A binder at this site has to cover exposed aromatic and aliphatic side chains while accommodating the lysines and arginines beside them, on a surface made of β-strands and neighboring loops. The target is a secretion system C-terminal sorting domain-containing protein from Ignavibacteriota, possibly a single domain of it, and the binder is a 124-residue nanobody. No design here has been made or assayed, so all structures and binding effects are predictions.

Target sequence: MKFYLEQNYPNPFNPSTTIEYKIPDDSFVSLIVYDILGREVKTLVNQQQKPGSYKVLMDGGSLASGTYFYRINYGNKIISRKMLLIK

Starting nanobody: QVQLVESGGGLVQAGGSLRLSCAASGRTDDVYVMGWFRQAPGKEREFVAAIDWDSGFTYYADSVKGRFTISRDNAKNTVYLQMNSLKPEDTAVYYCAAPHFPPESSTGGIYFYWGQGTQVTVSS

Predicted complex (target, then binder):
Amino acid sequence: MKFYLEQNYPNPFNPSTTIEYKIPDDSFVSLIVYDILGREVKTLVNQQQKPGSYKVLMDGGSLASGTYFYRINYGNKIISRKMLLIK
Amino acid sequence: QVQLVESGGGLVQAGGSLRLSCAASGRTDDVYVMGWFRQAPGKEREFVAAIDWDSGFTYYADSVKGRFTISRDNAKNTVYLQMNSLKPEDTAVYYCAAPHFPPESSTGGIYFYWGQGTQVTVSS
Repeated sequence: MKFYLEQNYPNPFNPSTTIEYKIPDDSFVSLIVYDILGREVKTLVNQQQKPGSYKVLMDGGSLASGTYFYRINYGNKIISRKMLLIK
Repeated sequence: QVQLVESGGGLVQAGGSLRLSCAASGRTDDVYVMGWFRQAPGKEREFVAAIDWDSGFTYYADSVKGRFTISRDNAKNTVYLQMNSLKPEDTAVYYCAAPHFPPESSTGGIYFYWGQGTQVTVSS
């Protein structure tokens, strides 16, 4: 199993989307959402996790329409992806 | 690396118009959003406008809404800022900018590519 971050689905989304990722080993994982200015707007995951596949709900109800980035940190590895909220 | 080159700045009377251009070159596959910041003497750099490269979704600071329009030409890797109804308080160096969210990073940080800046001076 490889460390992998899926593109969110649906995309664009209103107001919720699902983010899926896979971690191969027991590790501390963070999944954080940023706006286009690089400001953190939500923390979706911030905990120790066992190997496996995970699905996380991103609720954009409190956020303005626009482009956001979600970024997973698994150990020293980082993957980022773009998502579009259209309300 | 991505290089951003601005052009189109100058001196204009209040109420006038200018159009800024920003051409992107180099490794642009990681560029998802492009936009403009500005910095007046003695002030902090502030956000002006941005456009999502793929969707065309636009963002504006409140101070420029209705007066400035951002647009893109994907074939030329270029973003434009049309500035109308200019005011003396719009006087600043305007910087083209793009946030960088690398697909893999050892730093963990988010940073911006910056152009060299172009001066816009609005006289009363």

Numbering runs sequentially along each chain, without an antibody numbering scheme. At the start, the nanobody's CDR2 sets D52 and D54 against target K82, and Y59 against target I36, G66 and T67. Framework residues F37 and F47 cover target L37, while CDR3 reaches target Y34, F69, R71 and S80. Substitutions are always in the nanobody, and each trial is compared with the running best, initially this design.

Trial 1 changes V to E at position 33, S to N at 55 and Y to K at 59. Predicted affinity is much lower. V33 rested against target T67, S55 grazed target L84, and Y59 hydrogen-bonded to both the side chain and backbone of T67. The variant cannot be placed reliably. New charges at two closely fitted positions are a plausible cause, but the three effects cannot be separated.

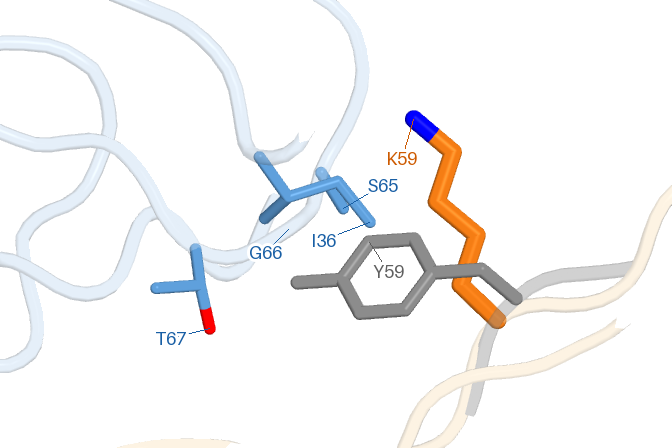
Y to K at position 59 near target I36, G66 and T67, with the old side chain gray, the new one orange and target residues blue. These views use one predicted model apiece and draw its polar contacts as dashes; the discussion ignores those that don't recur across predictions.

Trial 2, D to Q at position 52, gives far lower predicted affinity. The aspartate made a hydrogen bond to target T67 and a salt bridge to target K82. Glutamine is longer and neutral, and the model finds no dependable binding arrangement for it. Charge, reach or both may matter.

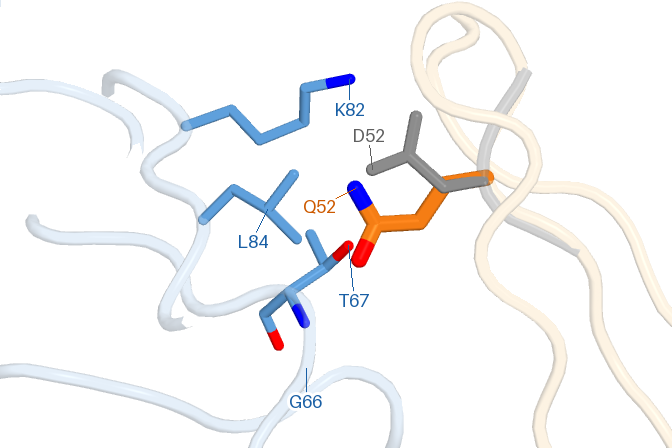
D to Q at position 52, laid onto the earlier pose, with target G66, T67, K82 and L84.

Trial 3 changes V to S at position 33 in CDR1, and predicted affinity is lower. Valine lay against target T67, whereas with serine the placement of the nanobody becomes uncertain. A small hydroxyl side chain probably cannot replace valine's nonpolar surface.

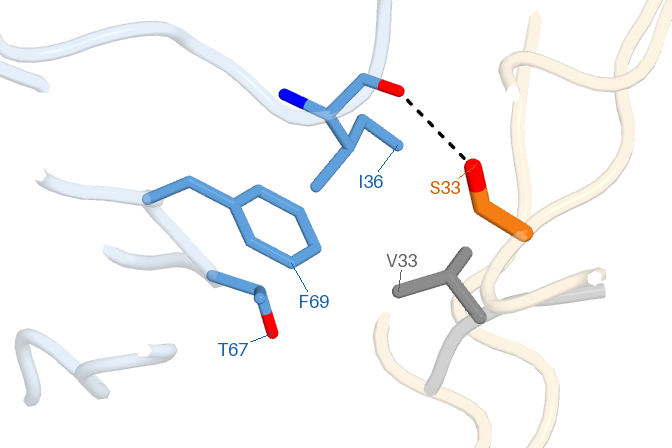
V to S at position 33, with target I36, T67 and F69.

Trial 4 changes F to L at position 101 and P to E at 103, both in CDR3. Predicted affinity is higher. F101 touched target Y34, F69 and S80, and P103 brushed target I78 to S80, yet neither replacement holds a persistent contact. Elsewhere, nanobody A50 meets target I36 and nanobody Y111 hydrogen-bonds to the I36 backbone, while F112 leaves target L37. The benefit may come from the loop resettling, though neither substitution can be credited alone. Both are carried forward in the new running best.

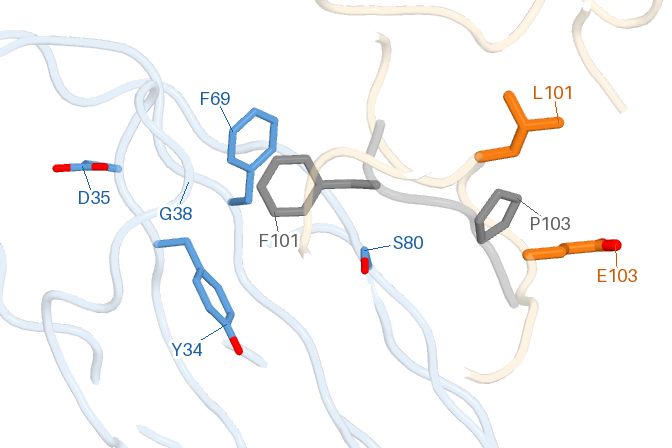
F to L at position 101 and P to E at 103, with target Y34, G38, F69 and S80.

In trial 5, A to G at position 50, P to F at 99 and G to R at 109 leave predicted affinity much lower. Glycine gives up the alanine's contact with target I36, and F99 meets I36 instead of target F69, where the proline sat. Position 109 only skims target R71 either way. Lost packing, altered loop shape and a positive charge near R71 could each contribute.

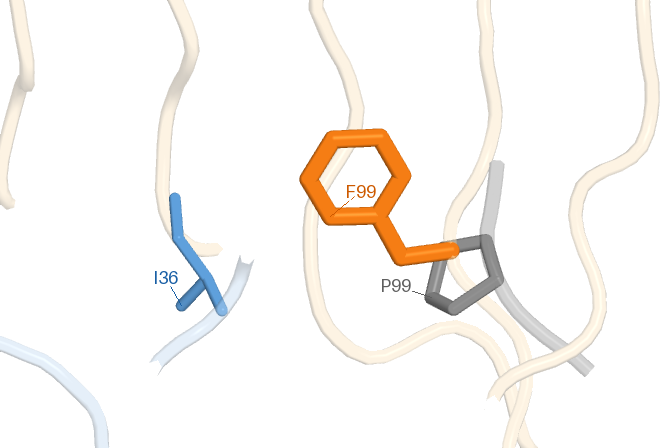
P to F at position 99 beside target I36, with the old binder laid onto the new pose.

Trial 6 is Y to F at position 111, for which predicted affinity is lower. The tyrosine hydrogen-bonded to the backbone of target I36 and lay against target L37 and G38. Phenylalanine keeps none of these contacts consistently. Since only the hydroxyl is removed, that group probably holds the ring against this target loop.

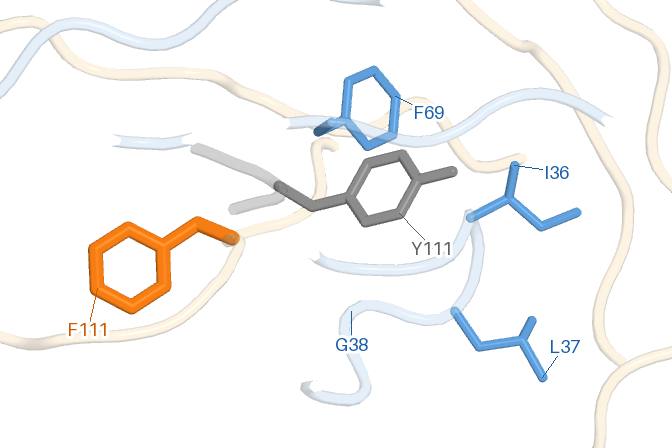
Y to F at position 111, with target I36, L37, G38 and F69.

Trial 7 combines D to S at position 52, L to I at 101 and P to F at 102. The result is a far lower predicted affinity. Serine keeps the hydrogen bond to target T67 but loses the salt bridge to target K82, while I101 and F102 only graze the strand around target S80. The missing charge is a likely contributor, although the CDR3 substitutions may share the cost.

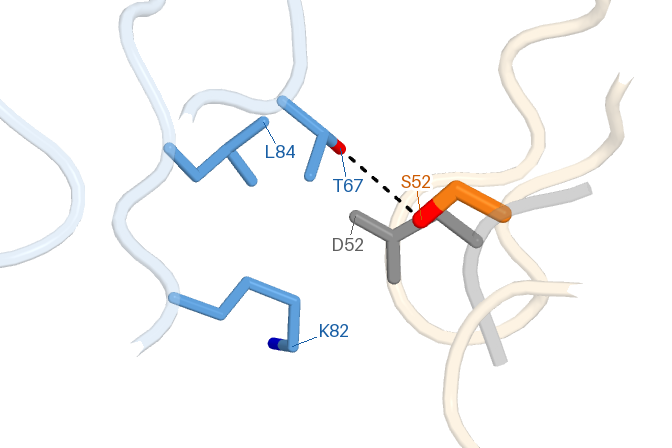
D to S at position 52, with target T67, K82 and L84.

With trial 8, D to Y at position 54, predicted affinity is essentially unchanged. The salt bridge from D54 to target K82 disappears, and tyrosine finds no lasting partner. This bridge seems dispensable, perhaps because nanobody D52 still pairs with the same lysine. The running best keeps D54.

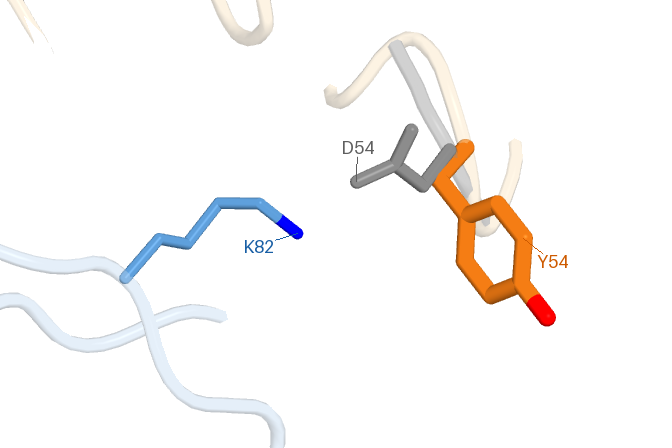
D to Y at position 54, with target K82.

Trial 9 changes P to L at position 99, and predicted affinity is much lower. Leucine retains the contact with target F69 and adds target I36. However, nanobody V33 and A50 lose I36, and the backbone of nanobody G108 loses its hydrogen bond to target R71. Proline may fix a CDR3 shape that extra hydrophobic contact cannot make up for.

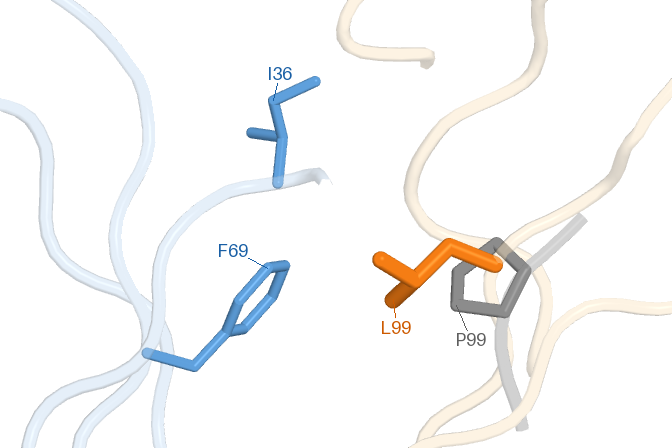
P to L at position 99, with target I36 and F69 and the old binder laid onto the new pose.

Trial 10 pairs D to E at position 52 with P to A at 99. Predicted affinity is again far lower. No trustworthy complex emerges to compare with the aspartate's bonds to target T67 and K82 or the proline's contact with target F69. Glutamate keeps the charge but may reach too far, though losing the proline could also explain the result.

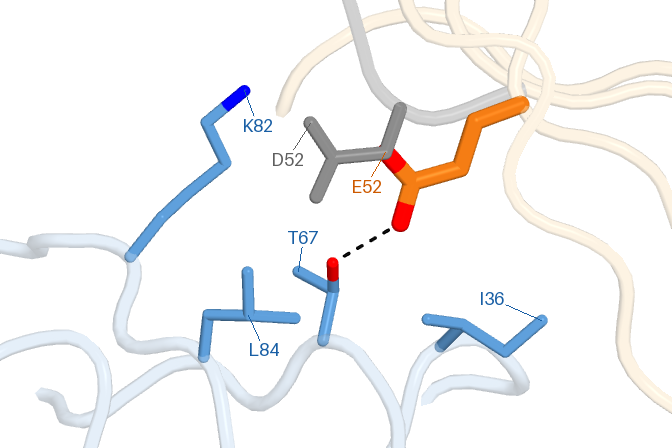
D to E at position 52, with target I36, T67, K82 and L84.

In trial 11, D to H at position 52 gives much lower predicted affinity. The binding mode is again unresolved. Histidine is bulkier and cannot offer target K82 a negative charge. Taken together, the variants here suggest that the space between target T67 and K82 suits a short carboxylate.

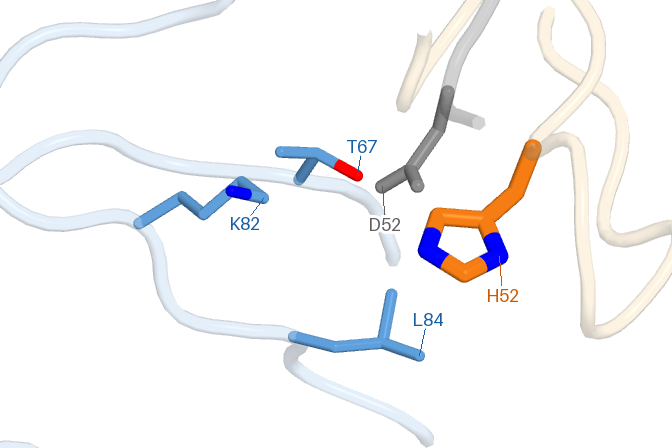
D to H at position 52, with target T67, K82 and L84.

Trial 12 changes F to P at position 57, T to V at 107 and Y to H at 111. Predicted affinity is far lower. P57 still touches target L84 but no longer I86, and position 107 remains at the fringe of target I78. H111 loses the tyrosine's hold on target I36 to G38, as phenylalanine did, plausibly because it is too short to reach the backbone. Proline may also distort CDR2.

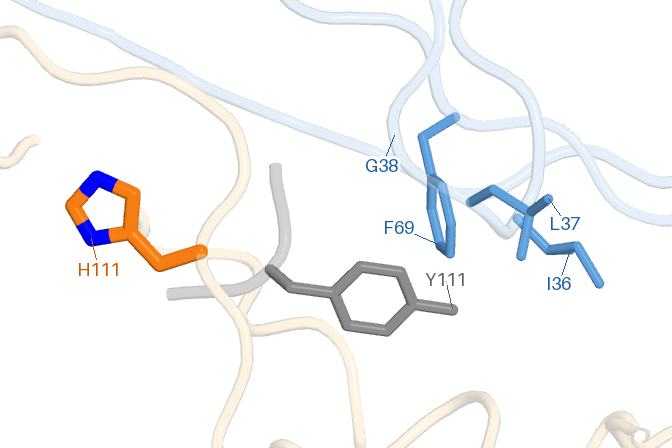
Y to H at position 111, with target I36, L37, G38 and F69.

Trial 13, V to L at position 33 with H to Y at 100, has a much lower predicted affinity. Leucine touches target I36 and T67 where valine touched I36 and F69, and Y100 loses the histidine's contact with target S80. The nanobody shifts, breaking the hydrogen bond from its Y111 to the I36 backbone. The larger side chains may not fit the earlier arrangement.

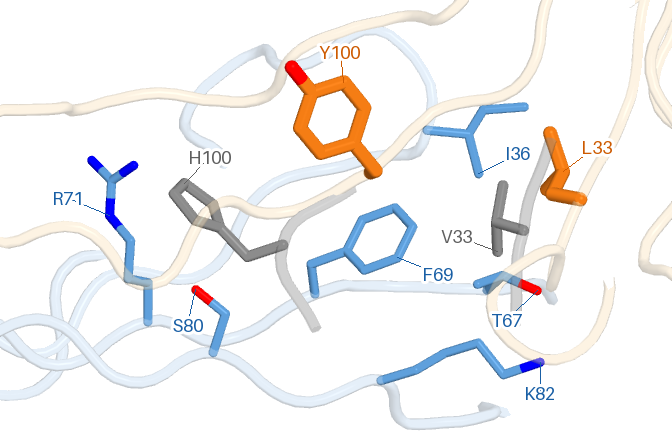
V to L at position 33 and H to Y at 100, with target I36, T67, F69, S80 and K82.

Trial 14 makes H to Y at position 100 alone, and predicted affinity is lower. The contact with target S80 again goes. Nanobody L101 moves onto target F69 and S80, but V33 leaves F69 and A50 leaves target I36. The loss is smaller than in trial 13, suggesting that L33 added its own penalty there.

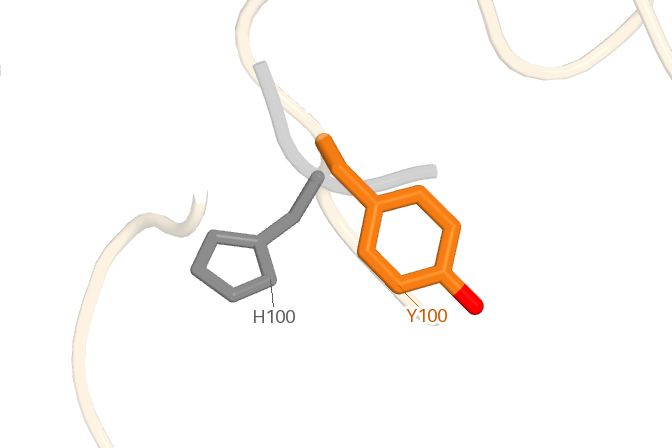
H to Y at position 100, with the old binder laid onto the new pose and no target residue close enough to draw.

For trial 15, H to F at position 100 and L to F at 101, predicted affinity is lower. F100 does not keep the contact with target S80, while the restored F101 lies against target F69 and S80. The nanobody shifts, and its A50, D52 and Y59 lose some packing. As with tyrosine, a large ring at 100 may seat the loop poorly, though its effect is not isolated here.

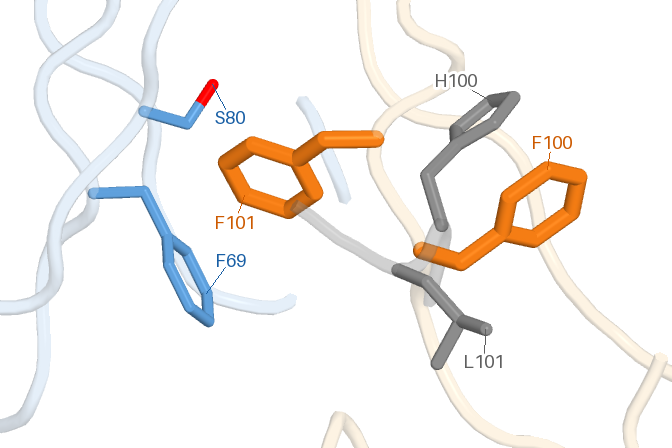
H to F at position 100 and L to F at 101, with target F69 and S80 and the old binder laid onto the new pose.

Trial 16 changes D to S at position 30 in CDR1. Predicted affinity is higher. Neither residue touches the target consistently, so local contacts do not explain the gain. In CDR3, P102 now meets target R81 and E104 forms a salt bridge with target K77, while V33 and Y111 give up some packing. The effect is presumably indirect, and S30 joins the running best.

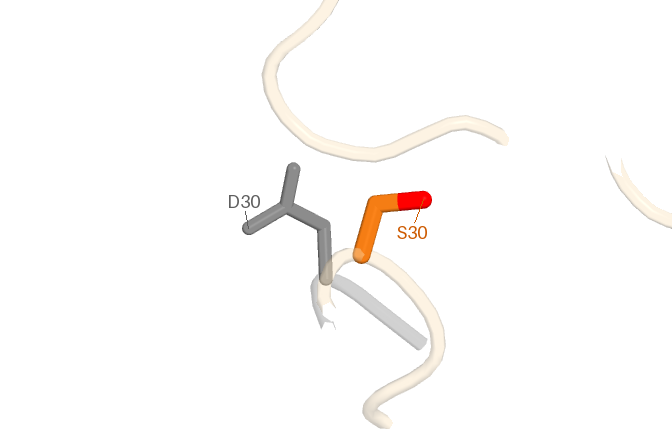
D to S at position 30, with no target residue close enough to draw.

Trial 17 changes Y to A at position 32, H to S at 100 and P to G at 102, giving higher predicted affinity. A32 keeps only a trace of the tyrosine's contact with target K82. S100 lightly touches target S80, where the histidine no longer had a regular contact. G102 trades the proline's contact with target R81 for a hydrogen bond between its backbone and that of S80. Glycine has the amide hydrogen that proline lacks, and smaller side chains may let CDR3 approach the strand, but no single substitution can take the credit. All three are kept.

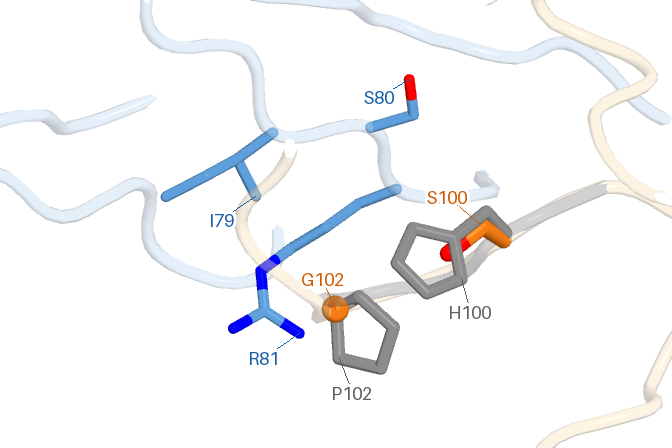
H to S at position 100 and P to G at 102, with target I79, S80 and R81.

The design from trial 17 is the best overall, with a confidently modelled interface and much higher predicted affinity than the start. It carries S30, A32, S100, L101, G102 and E103.

Final nanobody: QVQLVESGGGLVQAGGSLRLSCAASGRTDSVAVMGWFRQAPGKEREFVAAIDWDSGFTYYADSVKGRFTISRDNAKNTVYLQMNSLKPEDTAVYYCAAPSLGEESSTGGIYFYWGQGTQVTVSS

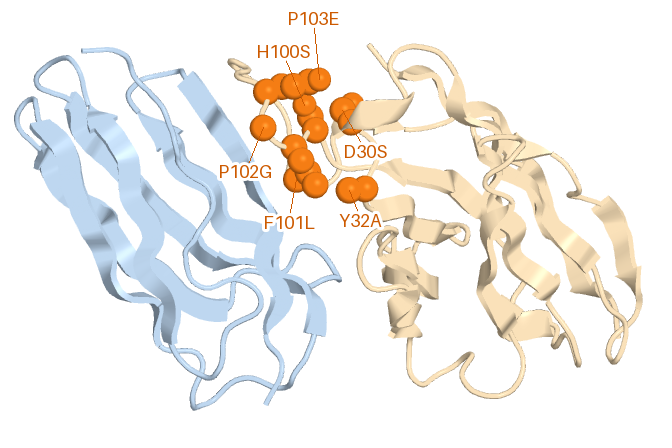
The final complex, with the target pale blue, the nanobody pale orange and side chains that differ from the start as orange spheres.

The predictions favor a binder that covers target I36, L37 and F69 with closely fitted nonpolar residues: the nanobody's V33, F47, A50, P99, L101 and I110. Around them, they favor precise polar partners. These are a short acid at nanobody position 52 for target T67 and K82, and tyrosines at 59 and 111 for target T67 and the I36 backbone. The second acid at 54 appears optional.

Along the target strand from K77 to R81, the favored CDR3 has small residues at 100 and 102, backbone hydrogen bonds from G102 and S105 to target S80 and I78, and E104 paired with target K77. The backbone of nanobody G108 secures target R71. The predictions argue against replacing the nanobody's D52, P99 or Y111, against a polar or larger residue at 33, and against tyrosine or phenylalanine at 100.